Researcher: The target is Ribonuclease P protein component 4, from Candidatus Woesearchaeota. Here are the sequences.

Target: MQIKGKRRHKRKPSKAVGNAKTLVSRLFSMADEANDRSLADRYVQIARKTAMKVKLKLDSCFKRRYCHNCHTYLRPSVNCRVRLRKNMVVYYCLDCKHFNRIGYKKKIQP

Starting antibody Fv, heavy then light chain: VH: EVQLVESGGGLVKPGGSLKLSCTASGFSFNWYSMSWVRQTPEKRLEWVAFISYNGRNIYYPDTVKGRFTISRDNAENTLYLQMSSLKSEDTAIYYCARNDGSGFDYWGLGTTLTVSS VL: DIQMTQSPSSLSASLGGRVTITCKASQDVDDDLAWYQHKPGKGPRLLIHYASRLQPGIPSRFSGSGSGRDYSFSISNLEPEDVATYYCLQDNIGFSFGAGTKLELK

In silico complex, binder last:
């Protein structure tokens, strides 16, 4: 008896989430290479909307690439400072002057 | 080579108006926030205006708020400072400065505003 | 507003000597502290950022140190081209310059 007695509930397609992950990754790569900052910001906007549409949580590597207050693409040294503090990385957006704090737990070795 | 060239300075009577320009070259202008910084006759440096790359974030110190307007035209690689209700204490050399992670990393040579009766 | 107290207001020193300039902030500026050299007829020149990071092309005889509210800038082996006015800048919250230090040679 292989089949459970009930029709499987149609779940949200993992294909849609997979497609969104691929598109998000490509959009951030295009933002990295953009000569025009308006395009870089546009790619970030599209990537965020794509992720929200399928409820995809962005990987931390992408969350570090834009300001969470004004949503501009962040390029360290250019429009952003990155500072390491005890338990966090601080991404200071030089455009809107917002501190984007990303906590991390790097264990101190005994 | 990064270059910032200011223009538009001159002699103005108190209460007058003047518009400064700064032409940028040698870098991708729309990647950078920009500022105006002035040096007074007493040799003090004072920040007077900031504008983000897209013009959405603009900041002024209280000393010029309401009298000065910073703007930019990214298609022309040009930064502006519109000054009105000028006072004798606005007399200074005005510098265009690029903002980056280091602070104000490149400056022009300045343009002089004199406010005198 | 963060107030920057820069000392001294002027210095006179000999070629080959060493000078030290200090800036004290009214609150912690988290090392967002820069040092500028300014000569008449030119724009200010960024020497040091993040309290101690030397800008590319700046001679190693320029140095910076400090943390929190207290910062120092030093020039060793003074040369004639070091005659200038020097300023600190904090850009942690807003932009605040020190009043400047005029350096002259004896």
């Amino acid at each position: 008896m292989q089949i459970k007695g009930k029709r499987r509930h149609k779940r949200k397609p993992s294909k849609a989430v997979g497609n969104a992950k691929t598109l998000v990754s490509r959009l951030f790569s295009m933002a990295d290479e953009a000569n025009d900052r308006s395009l870089a910001d546009r790619y970030v906007q599209i990537a965020r909307k794509t992720a929200m549409k399928v409820k995809l949580k962005l990987d931390s590597c992408f969350k570090r690439r834009y300001c969470h207050n004004c949503h501009t693409y962040l390029r360290p040294s250019v429009n952003c400072r990155v500072r390491l503090r005890k338990n966090m990385v601080v991404y200071y957006c030089l455009d809107c002057k917002h501190f984007n704090r990303i906590g991390y737990k790097k264990k101190i070795q005994p | 080579e990064v270059q910032l060239v200011e223009s538009g300075g001159g002699l103005v009577k108190p209460g007058g108006s003047l518009k400064l320009s700064c032409t940028a070259s040698g870098f991708s202008f729309n990647w950078y926030s920009m500022s105006w910084v002035r040096q007074t006759p007493e040799k003090r440096l004072e920040w007077v205006a900031f504008i983000s790359y897209n013009g959405r974030n603009i900041y002024y110190p209280d000393t010029v708020k309401g009298r000065f307007t910073i703007s930019r035209d990214n298609a022309e690689n040009t930064l502006y400072l519109q000054m009105s209700s000028l006072k004798s204490e606005d007399t200074a050399i005005y510098y265009c400065a690029r903002n980056d992670g280091s602070g104000f990393d490149y400056w022009g040579l300045g343009t002089t505003l004199t406010v005198s009766s | 507003d963060i107030q920057m107290t820069q000392s001294p207001s002027s210095l006179s020193a000999s070629l080959g000597g060493r000078v030290t300039i200090t800036c004290k902030a009214s609150q912690d500026v988290d090392d967002d502290l820069a040092w500028y050299q300014h000569k008449p007829g030119k724009g200010p020149r960024l020497l040091i950022h993040y309290a101690s990071r030397l800008q590319p092309g700046i001679p190693s005889r320029f140095s910076g140190s400090g943390s929190g509210r207290d910062y120092s800038f030093s020039i060793s082996n003074l040369e004639p081209e070091d005659v200038a006015t020097y300023y600190c800048l904090q850009d942690n919250i807003g932009f605040s310059f020190g009043a400047g230090t005029k350096l002259e040679l004896k």

Modeller: Every structure and every binding outcome discussed here is computed, and none has been measured. Residues are numbered sequentially along each chain; H: and L: mark the binder's heavy and light chains.

Researcher: Begin with H:Y53E, in CDR-H2. It exchanges a neutral aromatic side chain for a shorter, negatively charged one. What does Tyr53 do in the reference, and how does the design fare?

Modeller: H:Tyr53 lies against target Arg37, Asp41 and Asp95, and hydrogen-bonds to target Asp41 and Thr72. With glutamate there, the design scores far below the reference, a large predicted loss, so the start remains the reference. The model finds no reliable placement for Glu53. A likely reason is charge: Tyr53 sits beside two target aspartates, which would repel another acid.

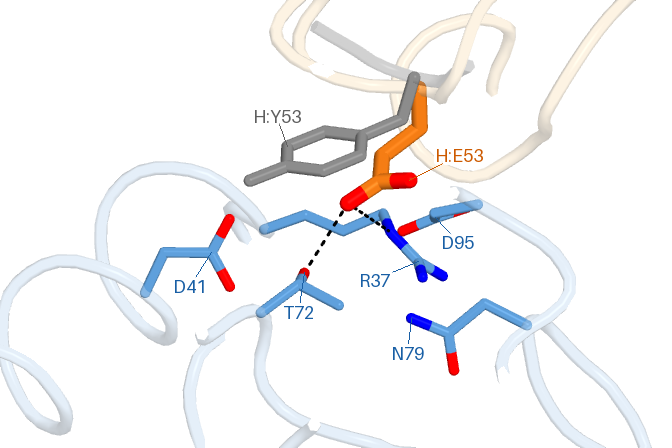
H:Y53E, with the old side chain in gray, the new one in orange and target Arg37, Asp41, Thr72, Asn79 and Asp95 in blue. These views use one predicted model apiece and draw its polar contacts as dashes; the text goes by what most predictions agree on, which may be fewer bonds.

Researcher: Next door in the same loop is H:S52N. Serine is small and polar; asparagine is larger and carries an amide. What is Ser52 touching, and does the replacement change the prediction?

Modeller: H:Ser52 only makes packing contact with target Asp95. The Asn52 design scores above the reference, a plain predicted gain, and becomes the new reference. Asn52 keeps the packing and adds a hydrogen bond to Asp95. Some neighbouring contacts disappear: H:Asn30 to Asp36, H:Phe50 against Lys97, and the H:Tyr53 hydrogen bond to Thr72. The new polar contact with Asp95 probably outweighs them.

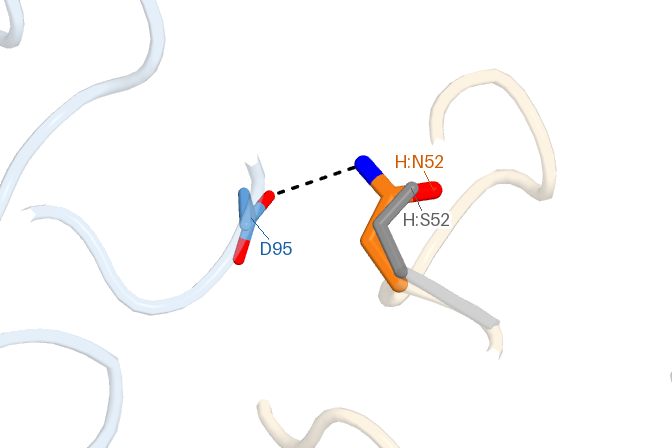
H:S52N, drawn with target Asp95.

Researcher: With Asn52 in place, consider H:N57Y, also in CDR-H2. A modest polar side chain gives way to a large aromatic one. What did Asn57 offer?

Modeller: H:Asn57 packs against target Asp95 and Cys96. By the model, the tyrosine version is more likely to bind than the reference, again by a plain margin, and N57Y is carried forward alongside S52N. Tyr57 still covers Asp95 and Cys96 and now reaches Cys70 too. Nearby, the H:Arg56 side chain hydrogen-bonds to the backbone of Cys70, the H:Tyr59 side chain to the backbone of Asp95, and the H:Gly101 backbone to Arg81. The larger aromatic surface is a plausible source of the gain.

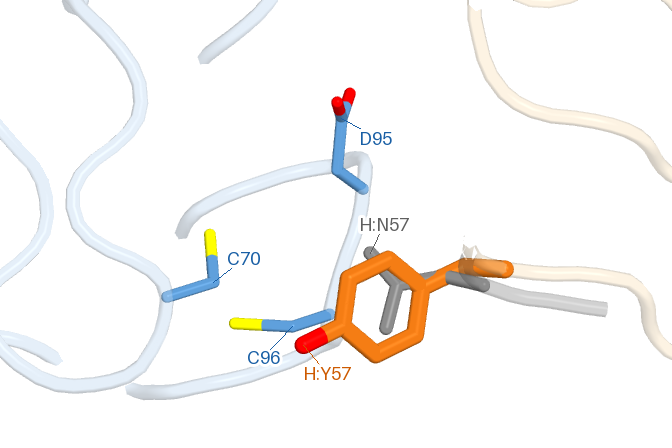
H:N57Y, drawn with target Cys70, Asp95 and Cys96.

Researcher: Turn to the light chain. L:D32N in CDR-L1 removes a negative charge but keeps a polar side chain of similar size. What is that charge doing?

Modeller: L:Asp32 forms salt bridges with target Arg81 and Arg83. Even so, the asparagine design scores about level with the reference, which stays unchanged. Asn32 hydrogen-bonds to both arginines and packs on Arg81, while the H:Gly101 backbone bond to Arg81 is lost. Polar contact seems able to stand in for the full charge here.

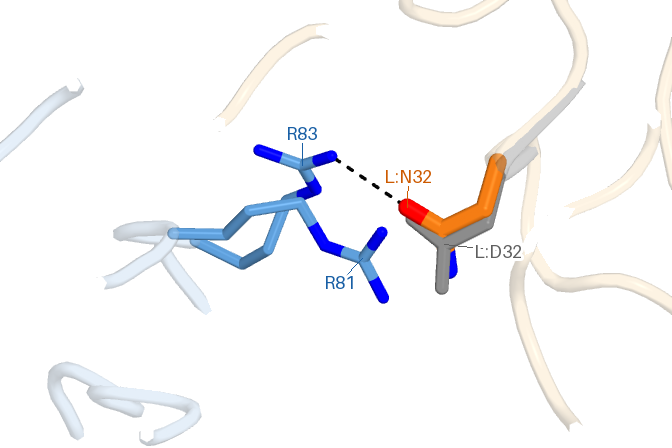
L:D32N, drawn with target Arg81 and Arg83.

Researcher: H:Y53E can be asked again, now that the reference carries Asn52 and Tyr57. Has Tyr53's own setting shifted, and does glutamate fare differently?

Modeller: In this reference H:Tyr53 packs on target Arg37, Ser38 and Asp41 and hydrogen-bonds to Asp41. The outcome repeats: a large predicted loss, with the reference retained. Glu53 again has no placement the model trusts. Asp41 is still close by, so repulsion between like charges remains the simplest inference, and the two improved neighbours don't rescue it.

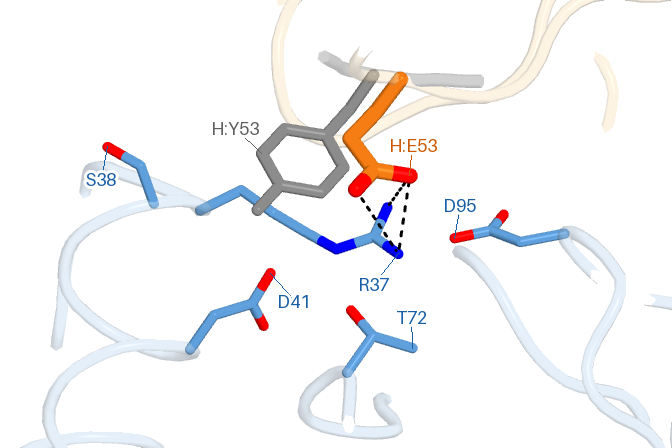
H:Y53E in the updated reference, drawn with target Arg37, Ser38, Asp41, Thr72 and Asp95.

Researcher: H:W31F in CDR-H1 trades one aromatic for a smaller one that has no polar group on its ring. How much does Trp31 cover?

Modeller: A good deal. H:Trp31 packs on target Arg37, Ala40, Tyr73, Arg75 and Val78; its side chain hydrogen-bonds to the backbone of Asn35, and its own backbone bonds to Arg37. The phenylalanine design is nonetheless predicted to do about as well as the reference, so tryptophan stays. Phe31 packs on Asn35, Asp36, Arg37, Arg75 and Val78 and keeps the backbone bond to Arg37. Around it, L:Asp30 gains a backbone bond to Arg85, while H:Asn30 loses its bond to the backbone of Arg37 and H:Tyr53 its packing on Ser38 and Asp41. An aromatic ring of either size appears sufficient.

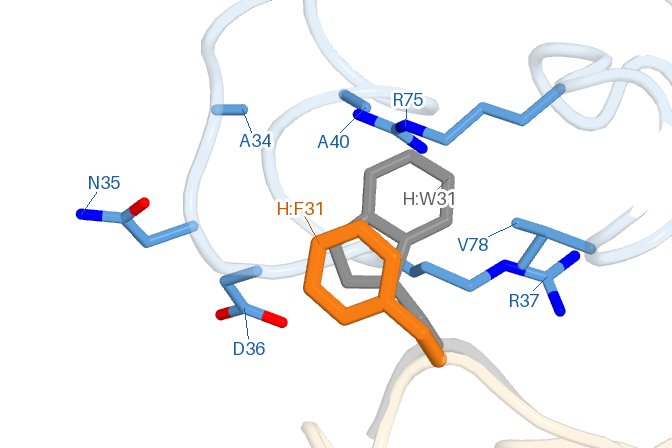
H:W31F, drawn with target Ala34, Asn35, Asp36, Arg37, Ala40, Arg75 and Val78.

Researcher: Now a paired design: H:Y32F in CDR-H1 with H:Y59P in CDR-H2. One removes a hydroxyl; the other replaces an aromatic side chain with a compact, rigid one. What do the two tyrosines contribute?

Modeller: H:Tyr32 packs on target Val78. H:Tyr59 packs on Lys97 and hydrogen-bonds through its side chain to the backbone of Asp95. Together the replacements bring a large predicted loss, and neither is kept. The model places neither new residue with any assurance. Proline's lack of an aromatic ring over Lys97 may matter, but this pair can't divide the blame.

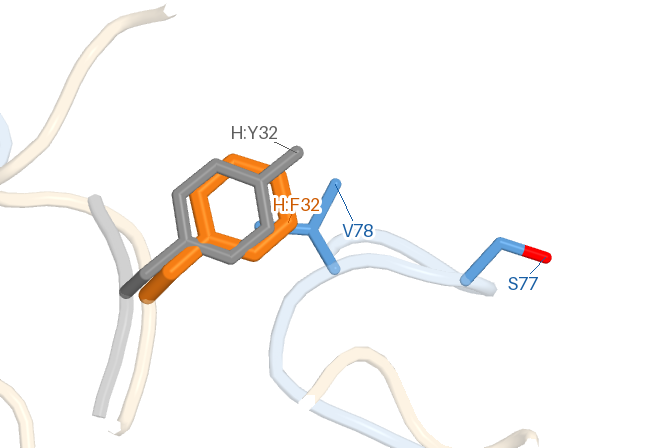
The H:Y32F site from the paired design with H:Y59P, drawn with target Ser77 and Val78.

Researcher: Another pair: H:N30E in CDR-H1 and H:Y53D in CDR-H2. Both introduce an acid. What would they displace?

Modeller: H:Asn30 hydrogen-bonds through its side chain to the backbone of target Arg37. H:Tyr53 packs on Arg37, Ser38 and Asp41 and bonds to Asp41. The double design is far less likely to bind than the reference, by the model, and the reference stands. Neither acid settles into a dependable position. Added negative charge near target Asp36 and Asp41 is a reasonable suspect, although the separate contributions are unknown.

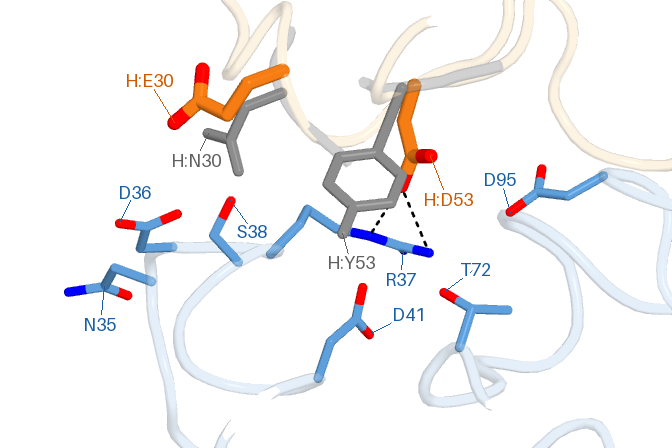
H:N30E and H:Y53D, drawn with target Asn35, Asp36, Arg37, Ser38, Asp41, Thr72 and Asp95.

Researcher: Take position 30 alone, then, with H:N30T. Threonine is uncharged and still able to hydrogen-bond. Does Asn30's contact depend on its amide?

Modeller: H:Asn30 touches the target through that one side-chain bond to the backbone of Arg37. The threonine design comes out level with the reference, and Asn30 is retained. Thr30 makes the same bond, so a small, neutral polar group probably meets the need.

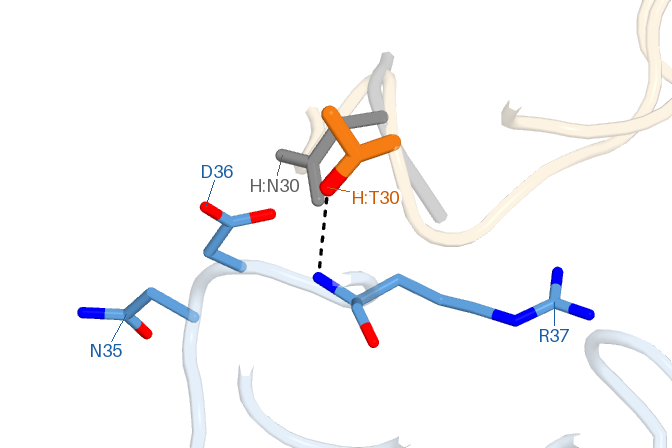
H:N30T, drawn with target Asn35, Asp36 and Arg37.

Researcher: L:N92W, in CDR-L3, puts a big aromatic where a small polar residue stood. Is there something for it to reach?

Modeller: L:Asn92 has only slight contact with target Tyr92. Tryptophan leaves the predicted score essentially unmoved, and the reference keeps asparagine. Trp92 does find a partner, packing on target Phe99, but the H:Gly101 backbone bond to Arg81 goes missing. The gain in aromatic contact may simply be offset by that loss.

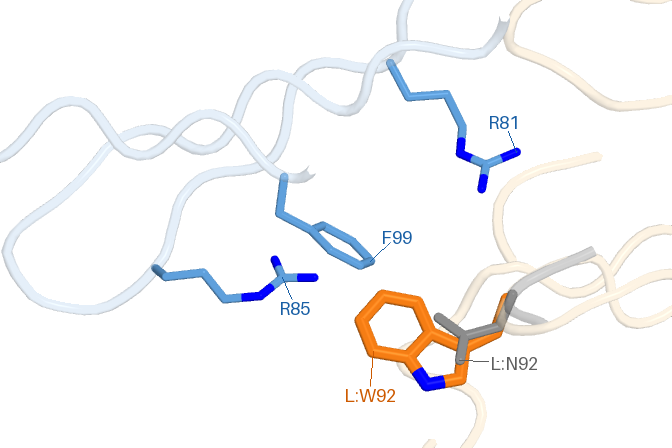
L:N92W, drawn with target Arg81, Arg85 and Phe99.

Researcher: L:Y50F in CDR-L2 is a finer test, since it removes only a hydroxyl. What was that hydroxyl near?

Modeller: L:Tyr50 packs on target Arg83 and hydrogen-bonds to Arg85. Without the hydroxyl, the design scores about the same as the reference, and tyrosine remains. Phe50 keeps the packing on Arg83 but not the bond to Arg85. The ring's contact seems to matter more than that single bond.

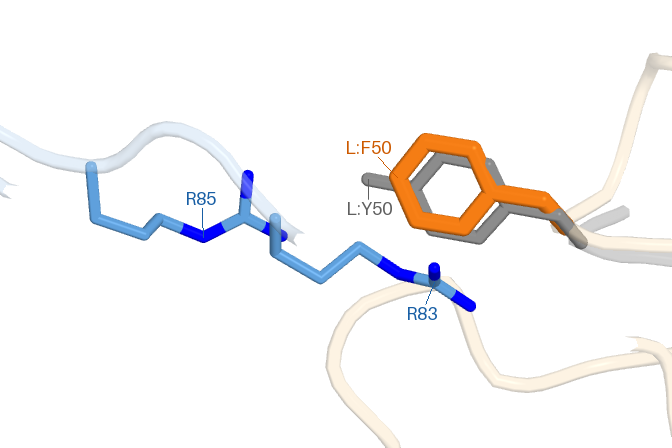
L:Y50F, drawn with target Arg83 and Arg85.

Researcher: Back to H:Tyr59, this time by itself: H:Y59I keeps a hydrophobic side chain but gives up the aromatic ring. What is at stake?

Modeller: The stakes are the packing on target Lys97 and the side-chain bond to the backbone of Asp95. Isoleucine scores far below the reference and is dropped. Ile59 holds no lasting contact with the target. Neighbours rearrange: H:Asn30 bonds to Asp36 instead of the Arg37 backbone, H:Asn52 to the backbone of Asp95 instead of its side chain, and H:Tyr53 packs on Asp95 but leaves Ser38. The loss suggests that greasiness alone can't replace an aromatic ring beside Lys97.

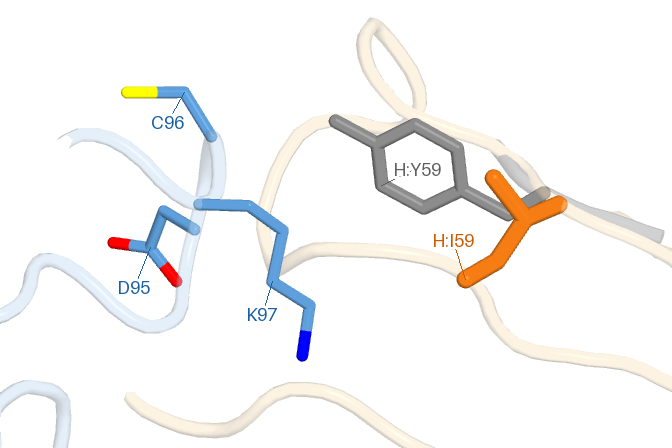
H:Y59I, drawn with target Asp95, Cys96 and Lys97.

Researcher: H:N52Q keeps the amide gained earlier but extends the side chain by one carbon. Does Asp95 still have its partner?

Modeller: In the reference, H:Asn52 packs on target Asp95 and hydrogen-bonds to it. The longer glutamine brings a large predicted loss, so Asn52 stays. No trustworthy position emerges for Gln52. Since the chemical group is the same, the extra length is the likeliest problem.

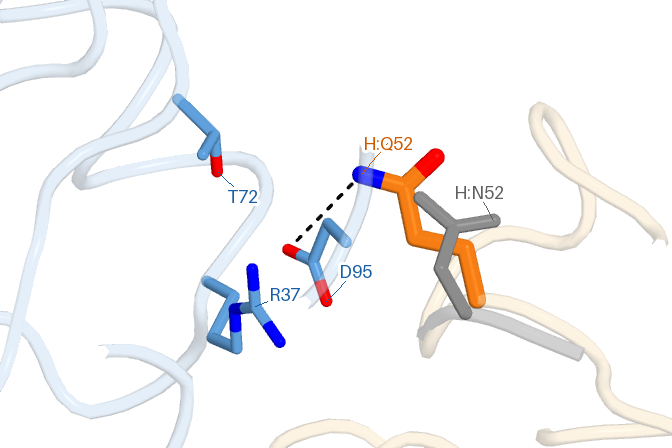
H:N52Q, drawn with target Arg37, Thr72 and Asp95.

Researcher: Position 53 has been tried with acids. H:Y53H offers a smaller aromatic ring that can also hydrogen-bond. How does it compare with Tyr53?

Modeller: H:Tyr53 packs on target Arg37, Ser38 and Asp41, with a hydrogen bond to Asp41. The histidine design matches the reference in the predictions, without displacing it. His53 hydrogen-bonds to Arg37 and Asp41 and packs on Arg37, while the H:Gly101 backbone bond to Arg81 is lost. An aromatic side chain without negative charge appears to suit this spot.

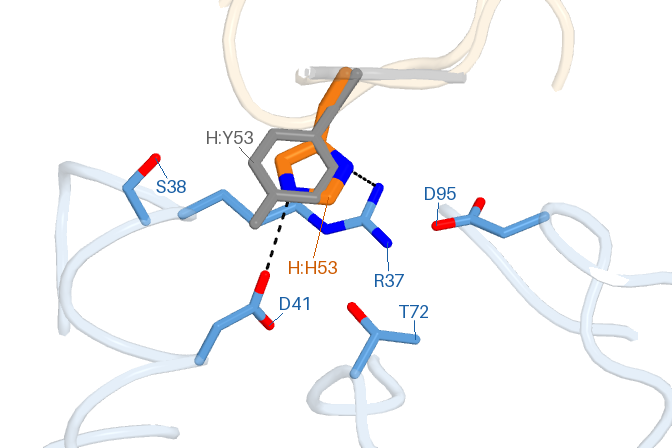
H:Y53H, drawn with target Arg37, Ser38, Asp41, Thr72 and Asp95.

Researcher: H:Y59F separates the ring of Tyr59 from its hydroxyl. Which part matters?

Modeller: The ring packs on target Lys97, and the side chain also bonds to the backbone of Asp95. Phenylalanine leaves the design level with the reference, which is unchanged. Phe59 retains the Lys97 packing and loses the bond. Set beside isoleucine's large loss, this points to the aromatic ring as the essential part.

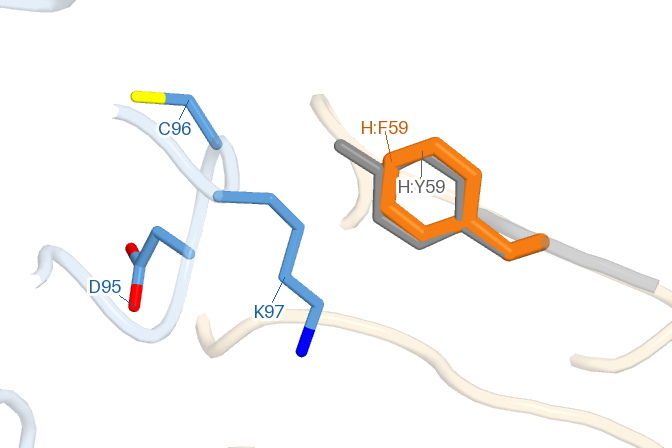
H:Y59F, drawn with target Asp95, Cys96 and Lys97.

Researcher: L:D32N returns, now joined by L:G94D in CDR-L3. One removes an acid and the other adds one. What do the old residues touch?

Modeller: L:Asp32 holds salt bridges to target Arg81 and Arg83; L:Gly94 has no steady target contact. The pair scores above the reference, a plain predicted gain, and both replacements are carried forward. Asn32 hydrogen-bonds to both arginines and packs on Arg81, but Asp94 shows no steady contact either, and the H:Gly101 backbone bond to Arg81 is gone. D32N alone was level, so the gain depends on Asp94 or on the combination. The contacts don't explain how.

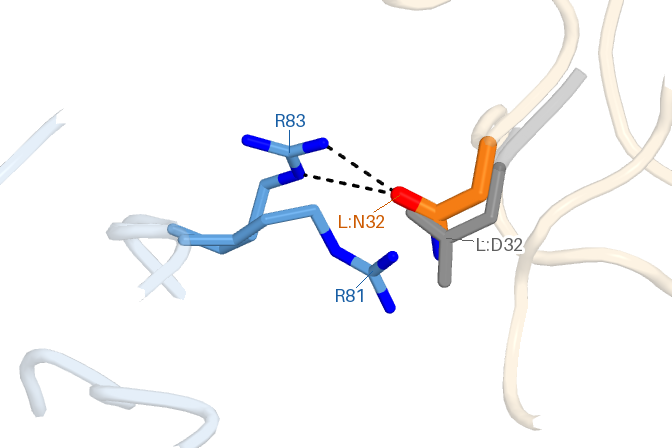
L:D32N from the paired design with L:G94D, drawn with target Arg81 and Arg83.

Researcher: Which design finishes best, and how far is it from the start?

Modeller: The last one, carrying H:S52N, H:N57Y, L:D32N and L:G94D. It scores far above the starting design, and its interface is predicted with confidence.

Final Fv, heavy then light chain: VH: EVQLVESGGGLVKPGGSLKLSCTASGFSFNWYSMSWVRQTPEKRLEWVAFINYNGRYIYYPDTVKGRFTISRDNAENTLYLQMSSLKSEDTAIYYCARNDGSGFDYWGLGTTLTVSS VL: DIQMTQSPSSLSASLGGRVTITCKASQDVDDNLAWYQHKPGKGPRLLIHYASRLQPGIPSRFSGSGSGRDYSFSISNLEPEDVATYYCLQDNIDFSFGAGTKLELK

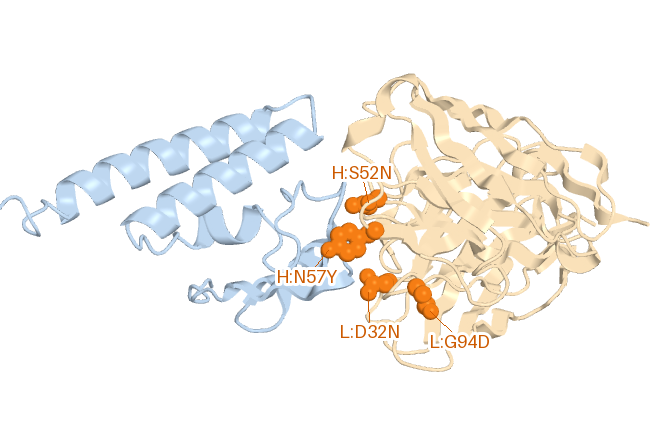
The whole final complex, with the target in pale blue, the binder in pale orange and the side chains that differ from the start as orange spheres.

Researcher: What, then, does this target want from a binder?

Modeller: The predictions favor a heavy chain that meets target Asp95 and its surroundings closely. At H:52 they favor asparagine: serine is weaker, and glutamine is far worse. At H:57 a broad tyrosine over Cys70, Asp95 and Cys96 beats asparagine. H:59 needs an aromatic ring on Lys97; its hydroxyl is dispensable, whereas isoleucine fails badly in the model.

Near Arg37 and Asp41, H:53 accepts tyrosine or histidine, but glutamate is strongly disfavored. Aspartate was tried only together with H:N30E, so its own effect is unsettled. H:30 works with asparagine or threonine, and H:31 with tryptophan or phenylalanine.

The light chain faces arginines. At L:32, aspartate and asparagine are predicted to serve about equally well when changed alone, and at L:50 an aromatic ring on Arg83 is enough. L:Asp30 and L:Asp91 form salt bridges with Arg85 and Arg81, though neither was varied. L:92 tolerates asparagine or tryptophan. L:Asp94 is worth keeping with Asn32, without a clear reason from the contacts.

Above all, the predictions favor avoiding an acid at H:53, extra length at H:52 and the loss of the ring at H:59.